# Fitting a minibinder to the strands of STRAP

An exposed stretch of beta sheet poses two chemical problems at once. Its backbone offers hydrogen bonds only to a partner in the proper register, while its side chains form an uneven surface that must be covered without crowding. This site on serine-threonine kinase receptor-associated protein (STRAP) added a complication, with acidic and basic residues lying close to its oily ones.

The target sequence: MRPILLQGHERSITQIKYNREGDLLFSVAKDTVTNVWYSVNGERLGTYNGHTGAVWCVDCDWDTKNVLTGSADNSCRLWDCQTGKQLALLETNSAVRTCGFDYSGNIIMFSTDKQMGYQCFLNFFDLRDPQQIGTCT

The starting minibinder, 93 residues long: SEEEEKIVDDAIERIRKQRKELIGDDEEELEKLEKFLKDIRKHLLKVMPALKAAGVNTLKVEPPAAKNPNKVQIAYKANPGAKLPNLFELMLQ

Co-folded model of the target and the binder:
Amino acid sequence: MRPILLQGHERSITQIKYNREGDLLFSVAKDTVTNVWYSVNGERLGTYNGHTGAVWCVDCDWDTKNVLTGSADNSCRLWDCQTGKQLALLETNSAVRTCGFDYSGNIIMFSTDKQMGYQCFLNFFDLRDPQQIGTCT
Amino acid sequence: SEEEEKIVDDAIERIRKQRKELIGDDEEELEKLEKFLKDIRKHLLKVMPALKAAGVNTLKVEPPAAKNPNKVQIAYKANPGAKLPNLFELMLQ
């Protein structure tokens, strides 16, 4: 089988993740774009737009309902996987370098760059209060 | 280990104290807080051995932000030059 070429990023891809079932691929890049693809043939299904800086990290929850991205634009964003709608914007004081859902999908976790010395930050956010998610932006 | 659990539980108690000051006597919000702390504790315990090996002996809990009351931010400082594994992969184990 020949490798499938994923065309849709104008800058370097920074991370690729499969969903749990392996039928979807998510890609993020320095061009601020997040793409979703069928893994079997590389067909692009959609794009998540909103970040204004390089996107460093991506994750999909267990049920393939939500997508999480972290960016040099000092934000972590939550997306509806199927519609591409931005569900939440979590502002940070520095670039988001890693992000992920916990296994239950109830908690998102992300890390940010340290601005003062050697301290590093872990962030936890509770998704079980969706009304507060809507107001966090 | 007991030392790792103490470091984590000290941080959890600091988060609880900070959030109870904001929540007051709202029983529903206090119940949500305890569910959140239970999950955070589980995740911190999974990464604490790697953090301890990197020279982290305390976890600093940042004050809650008014715009993001459900966000908990924890700072740590590893020894210079220490290598840390991907903490999120450890949390997912």

All structures and binding effects described here were predicted by computation, and none was measured in a laboratory. At each step, a script mutated the best design so far, the incumbent, and only a variant that ranked better replaced it. Mutations always refer to the binder.

## The binder's strand and helix 2

Step 1. Once tyrosine 76 was changed to isoleucine, the binder was predicted to hold the target more tightly. Both residues, sitting in the binder's strand, made a backbone hydrogen bond with target Cys120 and lay against target Cys120 and Leu122. Those unchanged contacts did not explain the gain, though isoleucine's beta-branched side chain generally suits a strand. The mutation was carried forward.

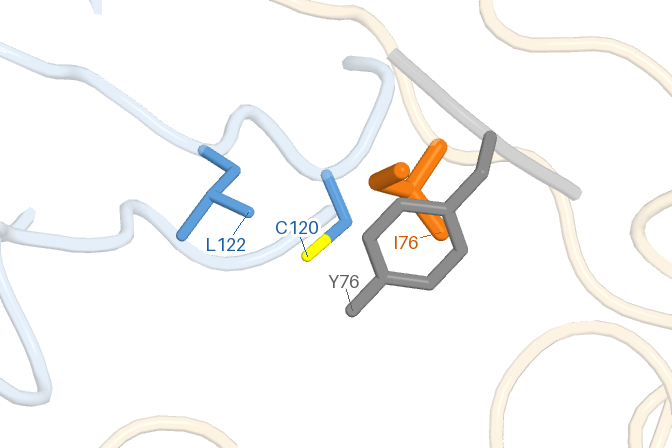
Tyrosine 76 to isoleucine, with the old side chain in gray, the new one in orange, and target Cys120 and Leu122 in blue. Each close-up shows one of several predicted models, with close polar atoms joined by dashes; the text goes by what most predictions agree on, which may be fewer bonds.

Step 2. Engineered into the incumbent, isoleucine 40 to tryptophan greatly loosened predicted binding. Ile40, on binder helix 2, had rested against target Phe124, whereas the variant could not be placed reliably on the target. The large indole ring probably did not fit, and isoleucine stayed.

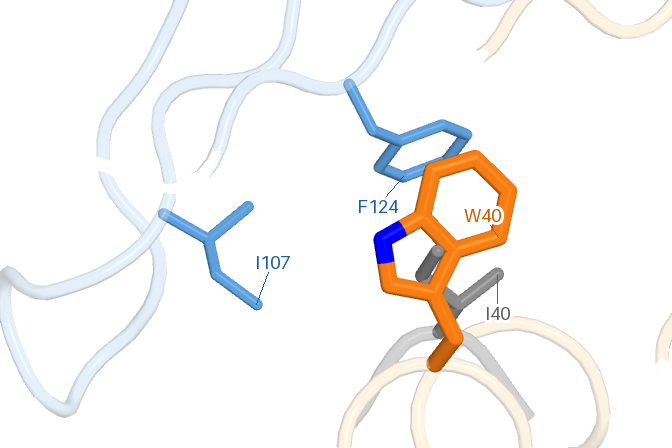
Isoleucine 40 to tryptophan, beside target Ile107 and Phe124.

## The loops flanking the strand

Step 3. Given asparagine 70 to methionine, computed binding stayed level. This loop residue gave up a hydrogen bond to target Gln132 and formed one through its backbone with target Asp126. The exchange may have been roughly even, and the incumbent kept asparagine.

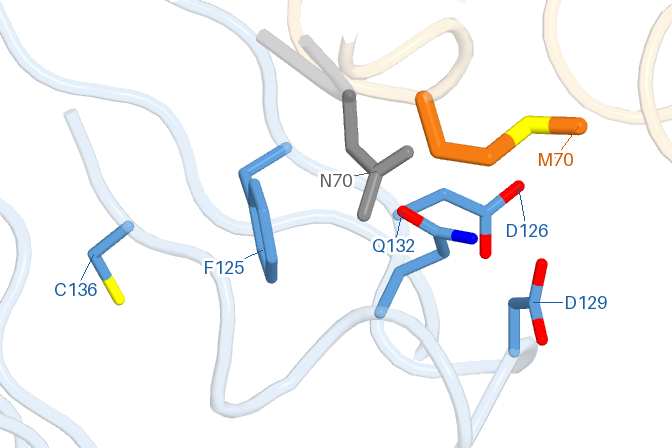
Asparagine 70 to methionine, near target Phe125, Asp126 and Gln132.

Step 4. The variant combining lysine 67 to histidine with alanine 78 to leucine was expected to bind about as well as the incumbent. Binder position 67 traded a salt bridge with target Glu91 for a glancing contact with target Gln132. In the loop beyond the strand, where alanine had no stable partner, Leu78 made a backbone hydrogen bond with target Tyr118 and leaned on target Cys120. Loss and gain may have cancelled, or both may have been minor. Neither mutation was kept.

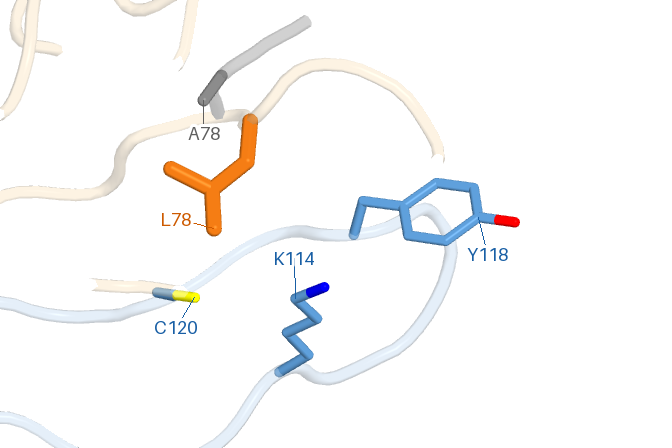
Alanine 78 to leucine, with target Lys114, Tyr118 and Cys120.

Step 5. With lysine 35 to arginine and asparagine 68 to aspartate, modelled engagement remained steady. On binder helix 2, Lys35 had only grazed target Arg128, and arginine put a positive charge close to it. Binder loop position 68 went from brushing target Leu90, Glu91 and Cys136 to brushing target Phe125. Both positions seemed peripheral, and the pair was set aside.

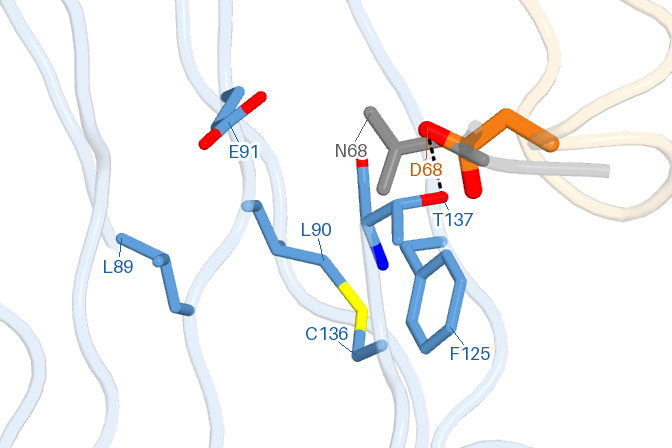
Asparagine 68 to aspartate, near target Leu90, Glu91, Phe125 and Cys136.

## Helix 3 and the start of the strand

Step 6. Once phenylalanine 88 was changed to valine, the binder was predicted to bind more tightly. From helix 3, valine touched the same target residues as the ring had: Thr98, Cys99, Met109 and Phe110. Binder Asn86 also came to rest on target Thr98, although some contacts elsewhere were lost. A compact hydrophobic side chain may have let the helix sit more comfortably against the sheet. Val88 joined the incumbent.

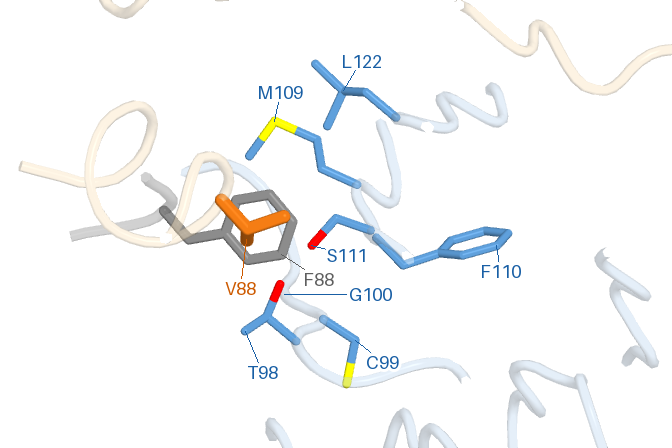
Phenylalanine 88 to valine, with target Thr98, Cys99, Met109 and Phe110.

Step 7. Introduced together, lysine 71 to tryptophan and leucine 92 to lysine tightened computed binding. At the start of the binder's strand, Trp71 retained lysine's contact with target Phe110 and a hydrogen bond to target Asn123, and also reached target Leu90, Thr92, Phe125 and Cys136. An indole can cover a broad nonpolar patch while still donating a hydrogen bond.

On binder helix 3, position 92 exchanged packing against target Met109 for a salt bridge with target Asp59, though it also approached the like charge of target Lys17. Neither mutation was tried alone, so the gain belonged to the pair, and both were carried forward.

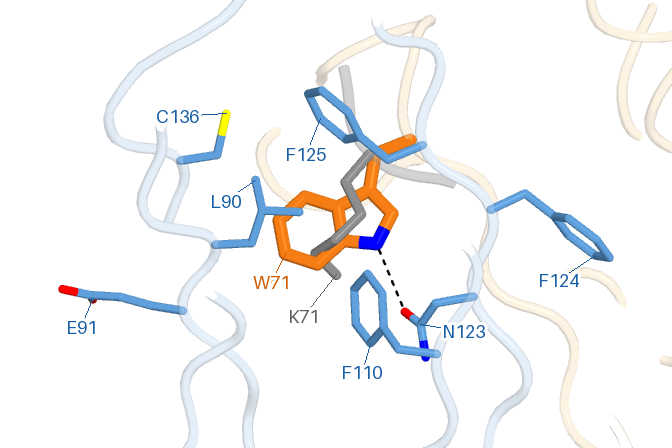
Lysine 71 to tryptophan, among target Leu90, Phe110, Asn123, Phe125 and Cys136.

## Across the helices and the strand

Step 8. Given lysine 32 to leucine, predicted binding held level. This helix 2 residue replaced its salt bridge to target Asp129 with simple packing against the same residue. The charge pair may have been worth little, as is common where water competes for both partners. Lysine remained.

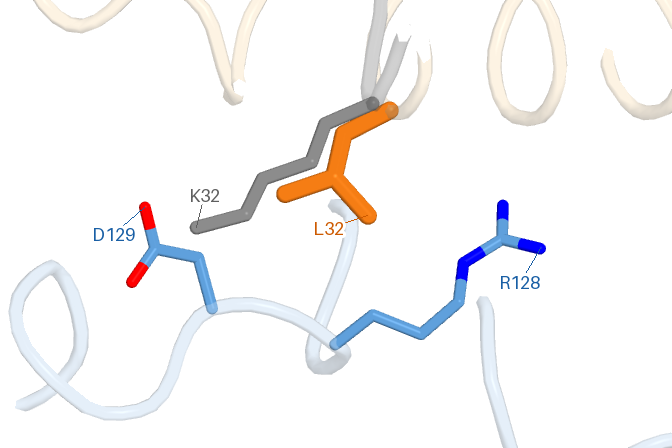
Lysine 32 to leucine, beside target Arg128 and Asp129.

Step 9. The isoleucine 76 to alanine variant was expected to bind far less avidly than the incumbent. The strand position lost both its packing and its backbone hydrogen bond with target Cys120. The whole binder shifted, and its His43 parted from a hydrogen bond with target Asp102 and a contact with target Phe124. Alanine has the same backbone groups, so the larger side chain had probably helped hold them in register. Isoleucine was retained.

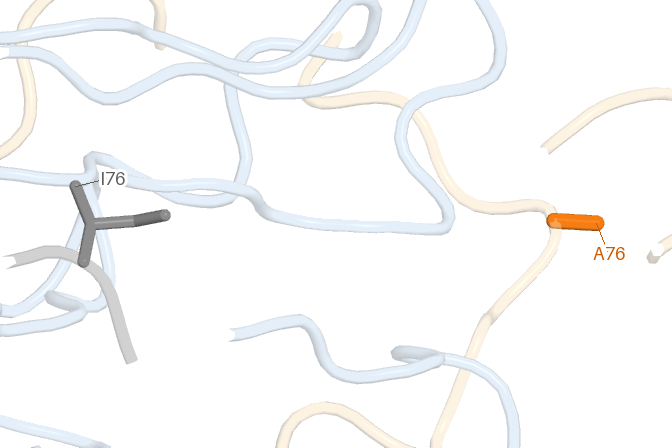
Isoleucine 76 to alanine, with the incumbent superimposed on the variant's pose.

Step 10. With valine 88 to arginine, modelled engagement faded. Binder Arg88 formed a salt bridge with target Asp59 and touched target Cys99 and Gly100, but gave up valine's contacts with target Thr98, Met109 and Phe110. The new charge pair apparently could not repay the lost nonpolar packing, and the incumbent stood.

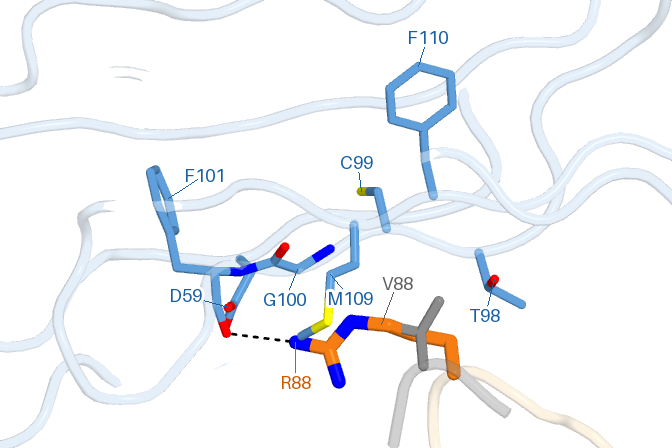
Valine 88 to arginine, with target Asp59, Cys99, Gly100 and Met109.

## Around target Phe121, Leu122 and Phe124

Step 11. Once isoleucine 74 was changed to tryptophan, the binder was predicted to bind as before. The strand kept its backbone hydrogen bond with target Leu122, and the new ring reached target Phe124. There seemed to be room for bulk here, but contacts elsewhere both came and went, and the mutation was not kept.

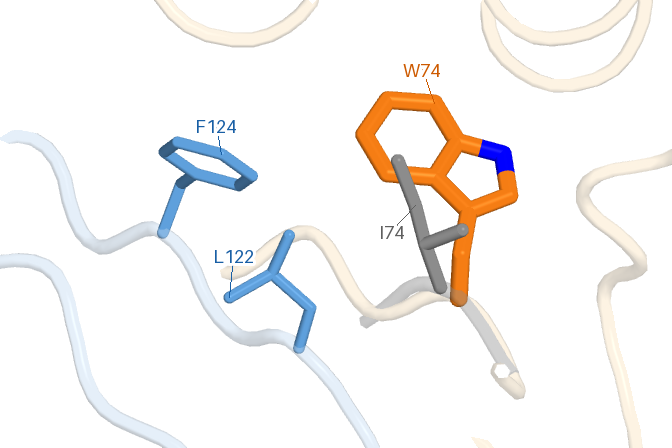
Isoleucine 74 to tryptophan, beside target Leu122 and Phe124.

Step 12. Built into the incumbent, leucine 44 to tyrosine loosened computed binding. Leucine on binder helix 2 had touched target Phe124, and tyrosine touched target Leu122 as well. Binder Val72, however, lost its packing against target Phe124. The ring may have crowded this oily cluster or brought a hydroxyl where it was poorly satisfied. Leucine stayed.

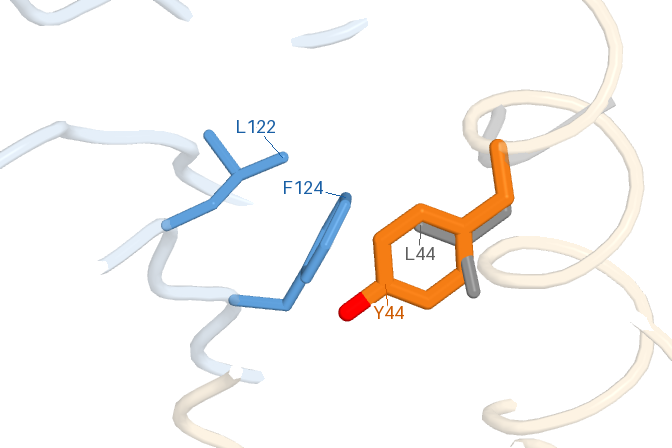
Leucine 44 to tyrosine, beside target Leu122 and Phe124.

Step 13. Given glutamate 62 to proline, predicted binding was essentially unchanged. Either loop residue lay against target Phe121, suggesting that this contact needed no charge. Other contacts rearranged without a net benefit, and the incumbent kept glutamate.

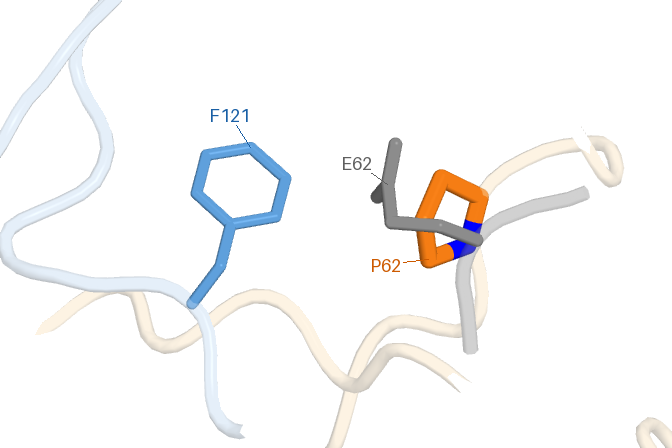
Glutamate 62 to proline, next to target Phe121.

## The charged rim and the end of the strand

Step 14. The glutamate 29 to lysine variant was expected to bind about as well as the incumbent. It removed a negative charge on binder helix 2 from the vicinity of target Asp129, but the lysine found no lasting partner, and binder Lys32 lost its salt bridge to that aspartate. Any relief from repulsion may have been offset, and the mutation was dropped.

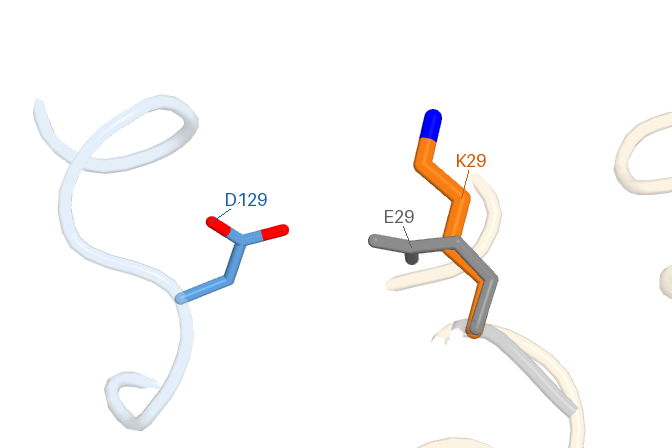
Glutamate 29 to lysine, near target Asp129.

Step 15. With isoleucine 76 to alanine and asparagine 86 to glutamine, modelled engagement fell sharply. Binder Ala76 lost the backbone hydrogen bond with target Cys120 and only skimmed that residue and its neighbor Gln119. Binder loop position 86 lost contact with target Thr98, and the pose moved. Alanine alone had been enough for a large loss in step 9, and glutamine evidently did not rescue it. Neither was kept.

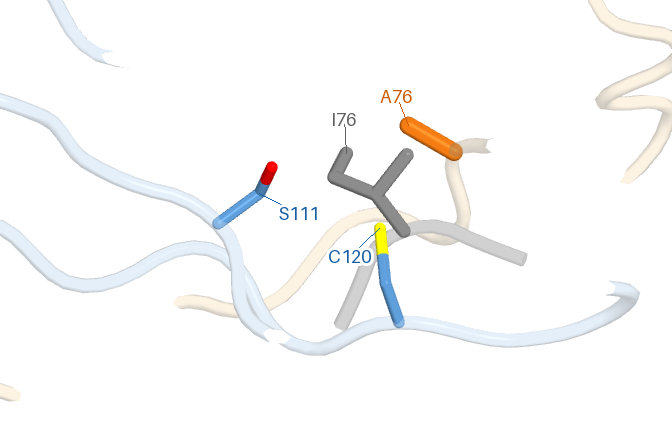
Isoleucine 76 to alanine near target Ser111 and Cys120, with the incumbent superimposed on the variant's pose.

## Helix 3 and the loop leading into it

Step 16. Once valine 88 was changed to isoleucine, the binder was predicted to hold the target as before. Both side chains met target Thr98, Cys99, Met109 and Phe110. The patch appeared to accept either beta-branched hydrophobic residue, with no reward for the extra carbon, so valine remained.

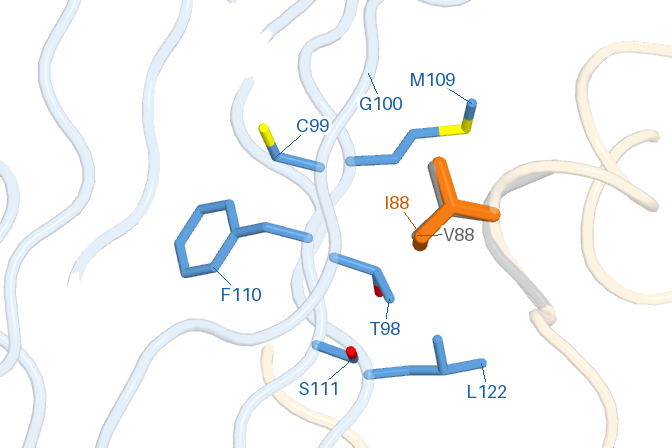
Valine 88 to isoleucine, with target Thr98, Cys99, Met109 and Phe110.

Step 17. Placed in the incumbent, lysine 92 to serine preserved computed binding. Serine gave up the salt bridge with target Asp59, escaped the like charge of target Lys17, and hydrogen-bonded to the backbone of target Phe101. Binder Glu89 also lost its salt bridge to target Lys17. A positive charge at binder position 92 thus seemed dispensable, although lysine stayed.

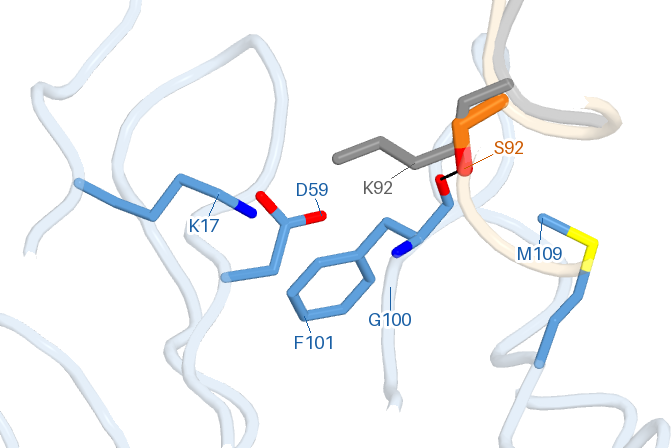
Lysine 92 to serine, near target Lys17, Asp59 and Phe101.

Step 18. Given asparagine 86 to threonine, predicted binding stayed level. Both small polar residues rested against target Thr98 from the loop before binder helix 3, and they appeared interchangeable. Asparagine was retained.

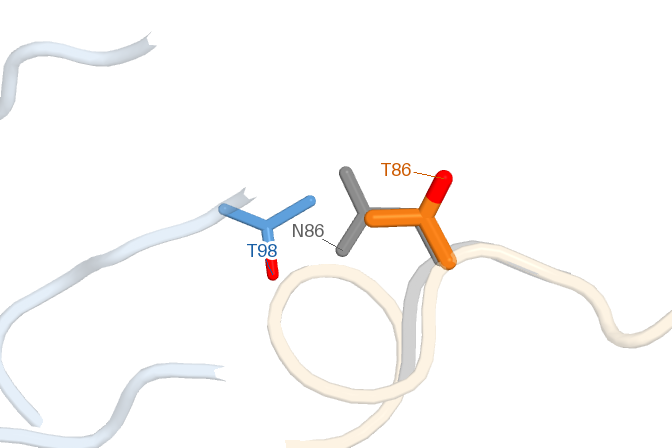
Asparagine 86 to threonine, beside target Thr98.

## The whole interface

The best design was the variant from step 7, whose predicted binding ranked far above that of the start. It carried tyrosine 76 to isoleucine, phenylalanine 88 to valine, lysine 71 to tryptophan and leucine 92 to lysine, and its interface was modelled with confidence.

Its sequence: SEEEEKIVDDAIERIRKQRKELIGDDEEELEKLEKFLKDIRKHLLKVMPALKAAGVNTLKVEPPAAKNPNWVQIAIKANPGAKLPNLVELMKQ

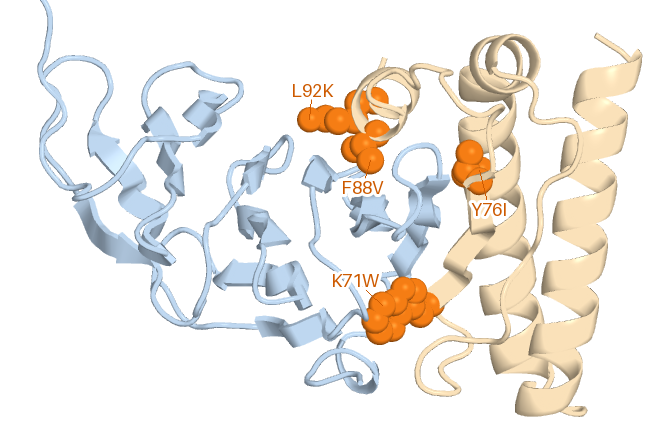
The whole final complex, with the target in pale blue, the binder in pale orange, and side chains that differ from the start as orange spheres.

The predictions favored a binder that extended the target's sheet, pairing the backbones of its Val72, Ile74 and Ile76 with target Phe124, Leu122 and Cys120. At binder position 76, isoleucine did better than tyrosine and far better than alanine. At position 88, facing target Met109 and Phe110, compact valine or isoleucine was preferred to an aromatic ring or a charge. Binder Trp71 covered the patch around target Phe110 and Phe125, though its predicted benefit was seen only alongside the mutation at position 92, where lysine and serine served equally well.

Binder helix 2 covered target Phe124 with Phe36, Ile40, His43 and Leu44, and there the predictions favored keeping positions 40 and 44 aliphatic. Mutations in the loops and along the charged rim made little difference. The changes to avoid were large aromatic side chains at binder positions 40 and 44, arginine at 88, and trimming position 76 down to alanine.